Interviewer: The target is a STAS/SEC14 domain-containing protein from Flammeovirga, possibly a single domain of it.

Its sequence is: MEYELVYQSEYITNFWNAPNKILRTIWTTPISMPEEVYRQEVLSHLDITQKYAPQGMLVDSKNAYYNVMPETQDWINQKFVGVVADIGLTKVAWIVSEDFFAQISFDQFIDDAKDQQALKIQYFTNNEEAIEWLLK

The starting nanobody is: QVQLQESGGGLVQSGGSLRLSCAASRNILSKFDFGWYRQAPGNQRELVASIFSDGSTKYVDSVKGRFTISRDIAENTVYLQMNSLNPEDTAVYYCKGQYVTPDSVDEYWGKGTQVTVSS

Predicted complex (target, then binder):
């Protein structure tokens, strides 16, 4: 599959596959960073998501080490709900983080997002399996 | 294998200027993203400025207008021009190179160069 680089910062890189409407986002956050900067990156991710209106997303957190605080988890879910309601997103594949505690912090807001009935979210450790699932 | 080597650090008076260099061992500047980070004693390493493979740049608020990141692709070197230095800028400065593809993240760090700003 061919991807176009459509957004880049120090902490996220977004690739777009137009034929299948897949947005692929790689997070590269350190263990510690300013909360304000993290929230700005989340908003950037959501802005790109709204702009491209993907049918499927791959969120690659393999190299994402930042532990998301409970207040920020709730904030992410509220922002995500608003964006999902405006687009035709049906599937999110989540590549699990190599950092156990970072992944636990992601699990909290992913579990809340699974309560949104029109959206399927599934965990993977392998990019090929995640893409295969997104294309079904 | 990529190696990064910083140079240009030293002792400078408050209000002074320094230019840091980061020389890459391979011709990678048009492909990799580069960042300057700094770490003061007792603090976590923090991003200062980035230059991406497309040439675009970003800065943290505390250095905007005082620091400029740039590169010379032919010389395989990334620079950080630091003007109007103050004691809060005292730290070890590190160069980082990063190459992100859909399937992999490659990351390389230099060994760092000390910058000390005296009052």
């Amino acid at each position: 599959m061919e991807y176009e680089l459509v957004y880049q910062s120090e902490y996220i890189t977004n690739f777009w596959n137009a034929p299948n409407k897949i947005l692929r986002t790689i997070w590269t956050t350190p263990i510690s960073m300013p909360e304000e900067v993290y929230r700005q990156e989340v908003l950037s991710h959501l802005d790109i998501t709204q702009k491209y209106a993907p049918q499927g997303m791959l969120v690659d957190s393999k190299n994402a080490y930042y532990n998301v605080m409970p207040e920020t988890q709730d904030w992410i879910n509220q922002k995500f709900v608003g964006v999902v309601a405006d687009i035709g997103l049906t599937k999110v594949a989540w590549i699990v983080s190599e950092d156990f505690f970072a992944q636990i912090s992601f699990d909290q807001f992913i579990d809340d997002a699974k309560d949104q009935q029109a959206l399927k979210i599934q965990y993977f450790t392998n990019n090929e399996e995640a893409i295969e699932w997104l294309l079904k | 294998q990529v190696q990064l080597q910083e140079s240009g650090g030293g002792l400078v008076q408050s209000g002074g200027s320094l230019r840091l260099s980061c020389a890459a061992s391979r011709n990678i500047l048009s492909k990799f993203d580069f960042g300057w980070y700094r770490q003061a004693p007792g603090n976590q390493r923090e991003l200062v400025a980035s230059i991406f493979s497309d040439g675009s740049t970003k800065y943290v608020d505390s250095v905007k207008g005082r620091f400029t990141i740039s590169r010379d692709i032919a010389e395989n070197t990334v620079y950080l021009q630091m003007n109007s230095l103050n004691p809060e800028d005292t730290a070890v400065y590190y160069c980082k190179g990063q190459y992100v593809t859909p399937d992999s993240v490659d990351e390389y760090w230099g060994k760092g160069t000390q910058v000390t700003v005296s009052s």

Designer: All structures and outcomes here are model predictions, and none has been tested by experiment.

Interviewer: Numbering straight along each chain, what does leucine in place of the nanobody's Val100 do?

Designer: It ranks far worse than the parent, the best design so far. Val100, in CDR3, rests against the target's Thr13 and Ile26, but the mutant has no reliable binding pose. Leucine is also hydrophobic, so its longer, differently branched shape may be the trouble.

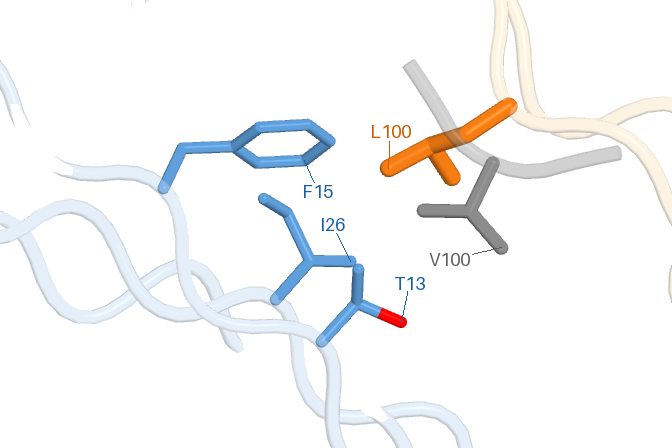
Leucine in place of Val100, overlaid on the parent's pose near Thr13, Phe15 and Ile26, with the old side chain gray, the new one orange and target residues blue. Here and below, any dashes link polar atoms that lie close in one sampled model; the text goes by what most predictions agree on, which may be fewer bonds.

Interviewer: What about histidine in place of Asp33, with tryptophan in place of Val100?

Designer: The pair is predicted to diminish binding greatly. In the parent, Asp33 of CDR1 hydrogen-bonds to the target's Gln8. Histidine could disturb that bond and tryptophan could crowd valine's spot, but the mutant's placement is uncertain and the effects can't be separated.

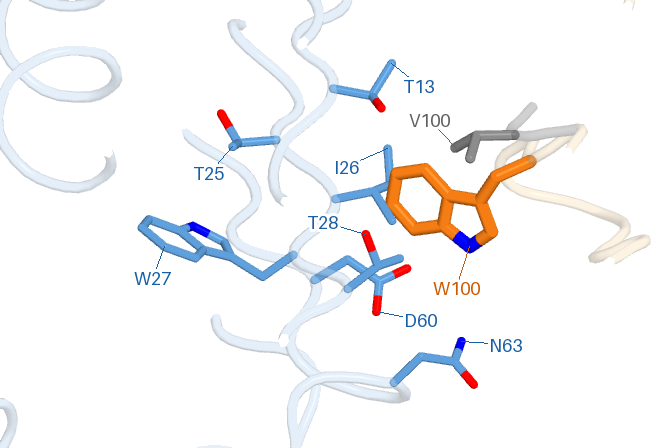
Tryptophan in place of Val100, overlaid on the parent's pose near the target's Thr13, Ile26, Trp27 and Thr28.

Interviewer: And glutamine in place of Lys96, with glycine in place of Pro102?

Designer: That ranks far worse, with no dependable pose. Both positions are in CDR3. Lys96 forms a salt bridge with the target's Glu10. Pro102 nestles against the target's Tyr3, Phe15 and Arg24, and its backbone hydrogen-bonds to that arginine. Glutamine removes the charge, while glycine removes a stiff, hydrophobic ring. Either could be costly.

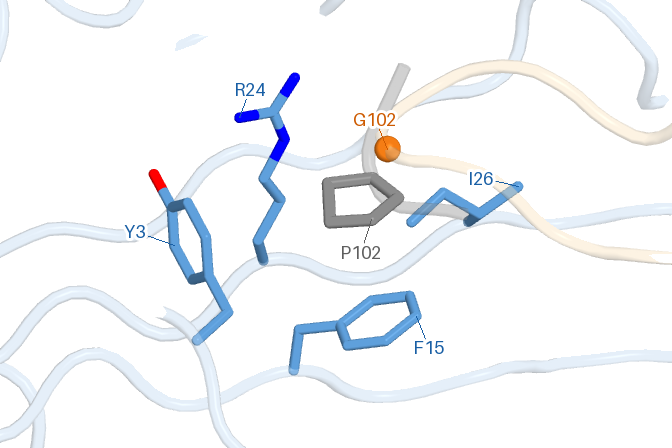
Glycine in place of Pro102, overlaid on the parent's pose near the target's Tyr3, Phe15 and Arg24.

Interviewer: How does tyrosine in place of Lys96 fare alone?

Designer: It is predicted to bind much more weakly, and no convincing complex emerges. Tyrosine can donate a hydrogen bond but cannot replace the salt bridge to the target's Glu10. I infer that a positive charge matters here, though the ring may also fit badly.

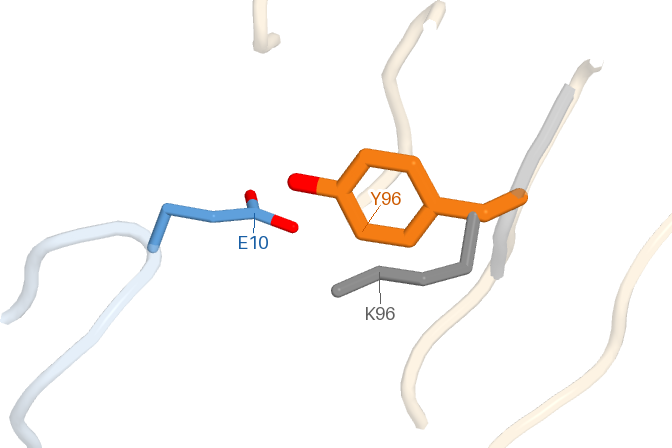
Tyrosine in place of Lys96, overlaid on the parent's pose beside the target's Glu10.

Interviewer: In CDR2, what happens with tyrosine in place of Phe52 and valine in place of Lys58?

Designer: The mutant ranks far worse. The parent's Phe52 lies against the target's Gln8 and Ser9, while Lys58 only grazes the stretch from Tyr7 to Ser9. The added hydroxyl might not fit, or lysine's reach might be missed. Without a trustworthy pose, I can't say which.

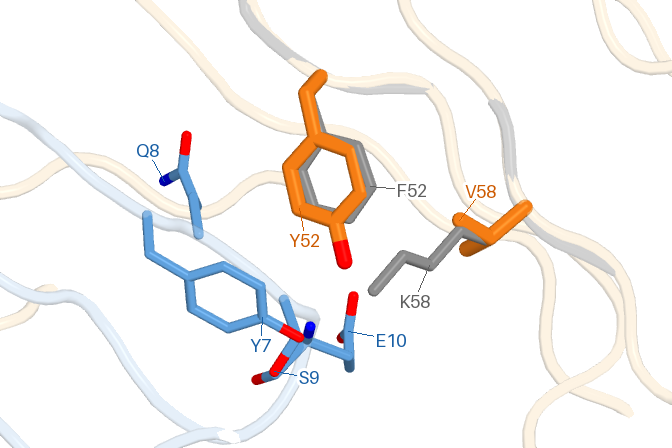
Tyrosine in place of Phe52 and valine in place of Lys58, overlaid on the parent's pose near the target's Tyr7 to Glu10.

Interviewer: What does aspartate in place of Ser104 do?

Designer: It is predicted to boost binding, and this mutant becomes the parent. Neither residue at this CDR3 position makes a lasting contact with the target, so contacts don't explain the gain. An effect on the loop's shape or charge is possible.

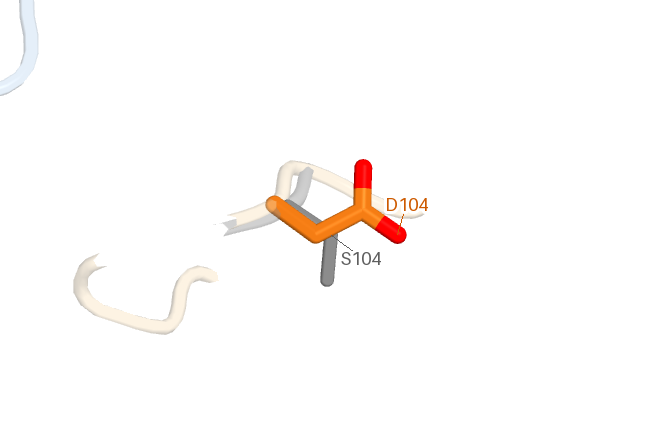
Aspartate in place of Ser104, with no target residue close enough to be drawn.

Interviewer: Then serine in place of Gly35, with glutamine in place of Glu107?

Designer: This ranks far better, and both mutations join Asp104 in the new parent. Neither old residue has a steady target contact. Now Ser35, in CDR1, hydrogen-bonds to the target's Glu10, and Gln107, in CDR3, brushes the target's Thr28.

A small hydroxyl suits that glutamate, which the nanobody's Tyr37, Ser50 and Lys96 already engage. Losing the negative charge at 107 may help too, so neither mutation gets sole credit.

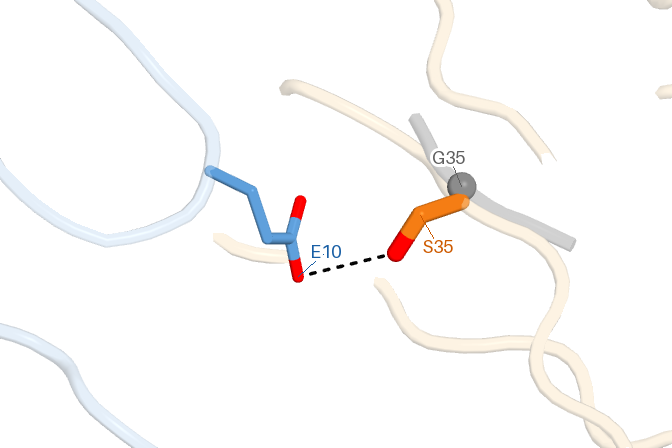
Serine in place of Gly35, beside the target's Glu10.

Interviewer: What about leucine in place of Ser35, with threonine in place of Asp103?

Designer: Binding is predicted to be much weaker, and the pose becomes uncertain. Leucine's side chain cannot make Ser35's hydrogen bond to the target's Glu10. In this parent, Asp103 of CDR3 forms a salt bridge with the target's Arg24 and a hydrogen bond with its Asn127, and neutral threonine cannot keep the bridge. Both losses could contribute.

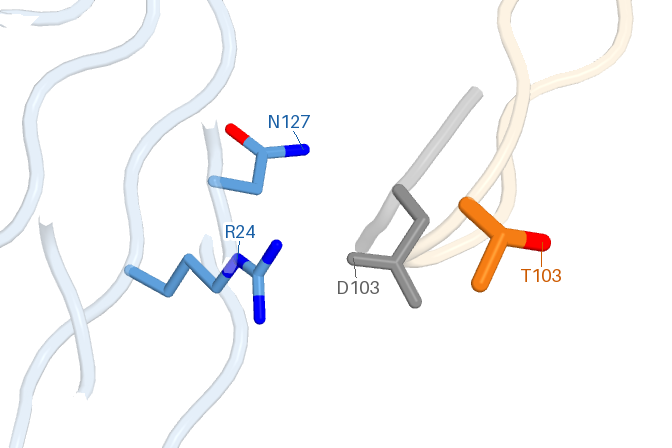
Threonine in place of Asp103, overlaid on the parent's pose near the target's Arg24 and Asn127.

Interviewer: And asparagine in place of Gln107?

Designer: It ranks worse, so glutamine stays. Asparagine carries the same amide on a shorter side chain, and the light touch on the target's Thr28 disappears. Reach may matter, although so faint a contact is a tentative explanation. Charge alone can't be the whole story, since both residues are neutral.

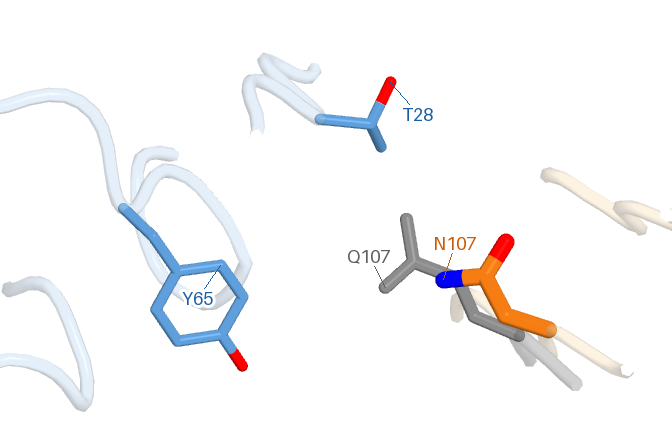
Asparagine in place of Gln107, shown with the target's Thr28 and Tyr65.

Interviewer: How does aspartate in place of Val105 fare?

Designer: It is predicted to diminish binding sharply, leaving no credible pose. Val105, in CDR3, sits against the target's Thr28 and Asn63. Those residues are polar, but a carboxylate pressed against them would have to shed water without a positive partner, which plausibly explains the loss.

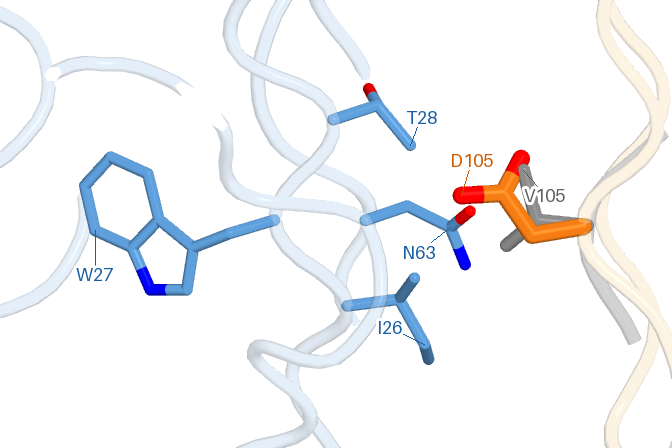
Aspartate in place of Val105, overlaid on the parent's pose near the target's Ile26, Thr28 and Asn63.

Interviewer: What happens with threonine in place of Lys58 and serine in place of Pro102?

Designer: Together they rank far worse, and the nanobody can't be placed reliably. In this parent, Lys58 hydrogen-bonds to the backbone of the target's Gln8, which threonine may be too short to reach. Serine offers little to cover the target's Tyr3 and Phe15 as proline does. Like glycine, though, it comes with a second mutation, so proline's own share is unknown.

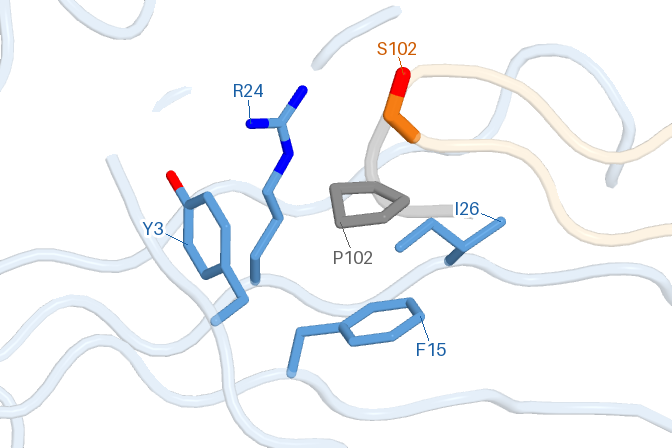
Serine in place of Pro102, overlaid on the parent's pose near the target's Tyr3, Phe15 and Arg24.

Interviewer: And tyrosine in place of Lys58, with isoleucine in place of Lys96?

Designer: The mutant is predicted to bind far more weakly, with its pose unresolved. It gives up the lysines that engage the target's Gln8 backbone and Glu10. The result fits a need for positive charge at 96, as with glutamine and tyrosine there, but says little about 58 itself.

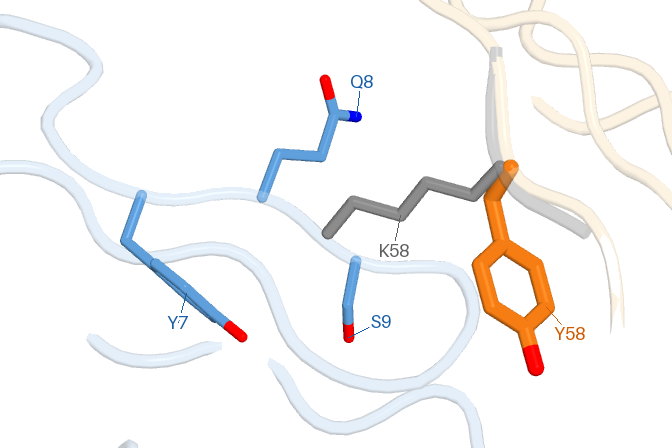
Tyrosine in place of Lys58, overlaid on the parent's pose near the target's Tyr7, Gln8 and Ser9.

Interviewer: What about lysine in place of Ser35, with histidine in place of Val105?

Designer: That ranks far worse, and its placement is doubtful. Lysine might seem a natural partner for the target's Glu10, but it is much longer than serine, and the nanobody's Lys96 is already there. Histidine is larger and more polar than the valine that fits against the target's Thr28 and Asn63. Crowding at either site is possible.

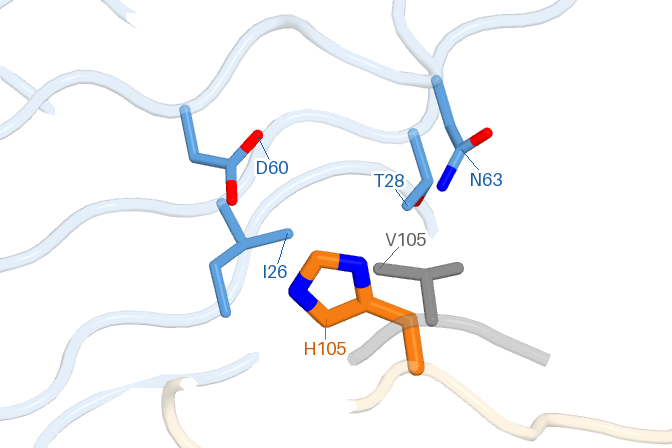
Histidine in place of Val105, shown with the target's Ile26, Thr28, Asp60 and Asn63.

Interviewer: What does lysine in place of Asp103 do?

Designer: A large drop in binding is predicted, with no reliable pose. Aspartate pairs with the target's Arg24 and hydrogen-bonds to its Asn127. Reversing the charge would turn the attraction to arginine into repulsion.

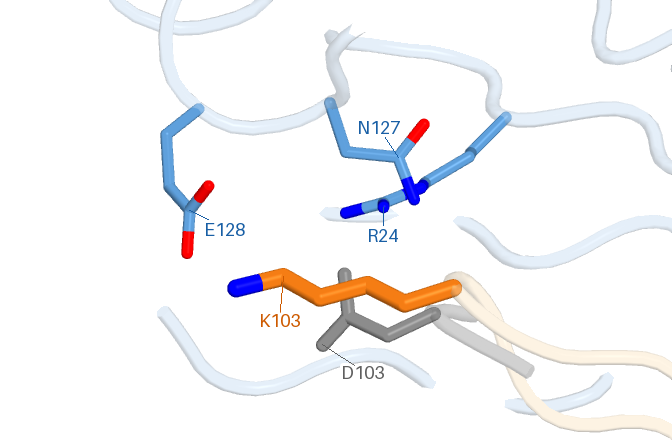
Lysine in place of Asp103, overlaid on the parent's pose near the target's Arg24, Asn127 and Glu128.

Interviewer: And phenylalanine in place of Asp103?

Designer: It also ranks far worse and yields no convincing complex. Aromatic rings can stack against arginine, but this one cannot supply aspartate's salt bridge or hydrogen bond. Threonine, lysine and phenylalanine all lack the negative charge, which suggests that the charge is what matters.

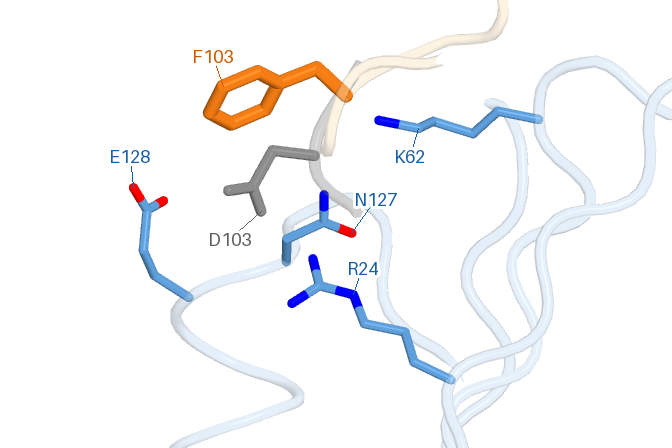
Phenylalanine in place of Asp103, overlaid on the parent's pose near the target's Arg24, Lys62 and Asn127.

Interviewer: How does tryptophan in place of Val100 fare by itself?

Designer: It is predicted to bind much more weakly, again without a dependable pose. On this parent, tryptophan needs no accompanying mutation at 33 to cause the loss. Taken with leucine, it suggests that the space against the target's Thr13 and Ile26 suits a compact side chain.

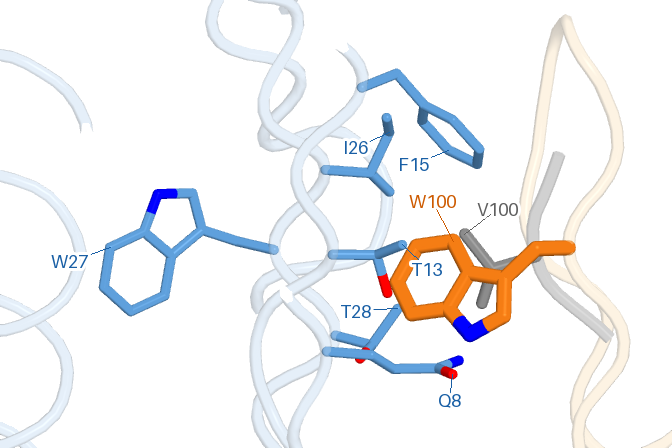
Tryptophan in place of Val100, overlaid on the parent's pose near the target's Thr13, Phe15, Ile26 and Thr28.

Interviewer: Which design comes out best overall?

Designer: The one carrying Ser35, Asp104 and Gln107. It ranks far better than the start, and its interface is predicted with confidence.

Its sequence is: QVQLQESGGGLVQSGGSLRLSCAASRNILSKFDFSWYRQAPGNQRELVASIFSDGSTKYVDSVKGRFTISRDIAENTVYLQMNSLNPEDTAVYYCKGQYVTPDDVDQYWGKGTQVTVSS

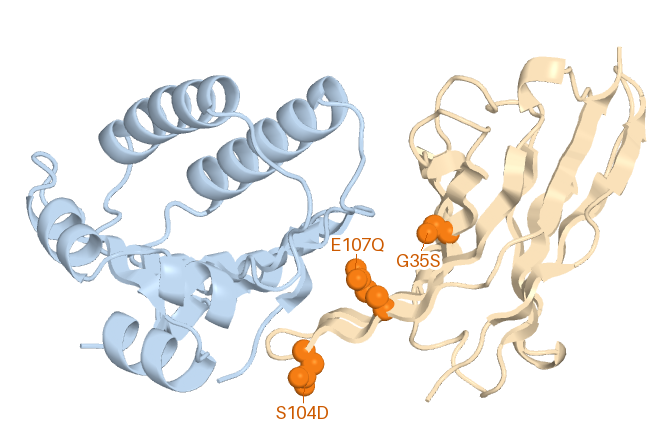
The whole final complex, with the target pale blue, the nanobody pale orange and side chains that differ from the start as orange spheres.

Interviewer: So what does this target want from a binder?

Designer: The predictions favor surrounding its Glu10 with a positive charge from the nanobody's Lys96 and hydroxyls from Ser35, Tyr37 and Ser50, with Leu47 lying alongside. Its Arg24 and Asn127 are best met by aspartate at 103.

Along its strands, they favor compact hydrophobic CDR3 residues: Val100 against Thr13 and Ile26, Val105 against Thr28 and Asn63, and Pro102 against Tyr3, Phe15 and Arg24. The nanobody's Asp33, Phe52 and Lys58 hold the region around the target's Gln8, though they and Pro102 are only ever mutated in pairs. Its Gln44 and Gln98, never varied, meet the target's Ser32 and Thr28 respectively.

At the margins, the predictions favor aspartate over serine at 104 and glutamine over asparagine at 107. They argue against extra bulk at 100, a negative charge at 105, and giving up the charge at either 96 or 103.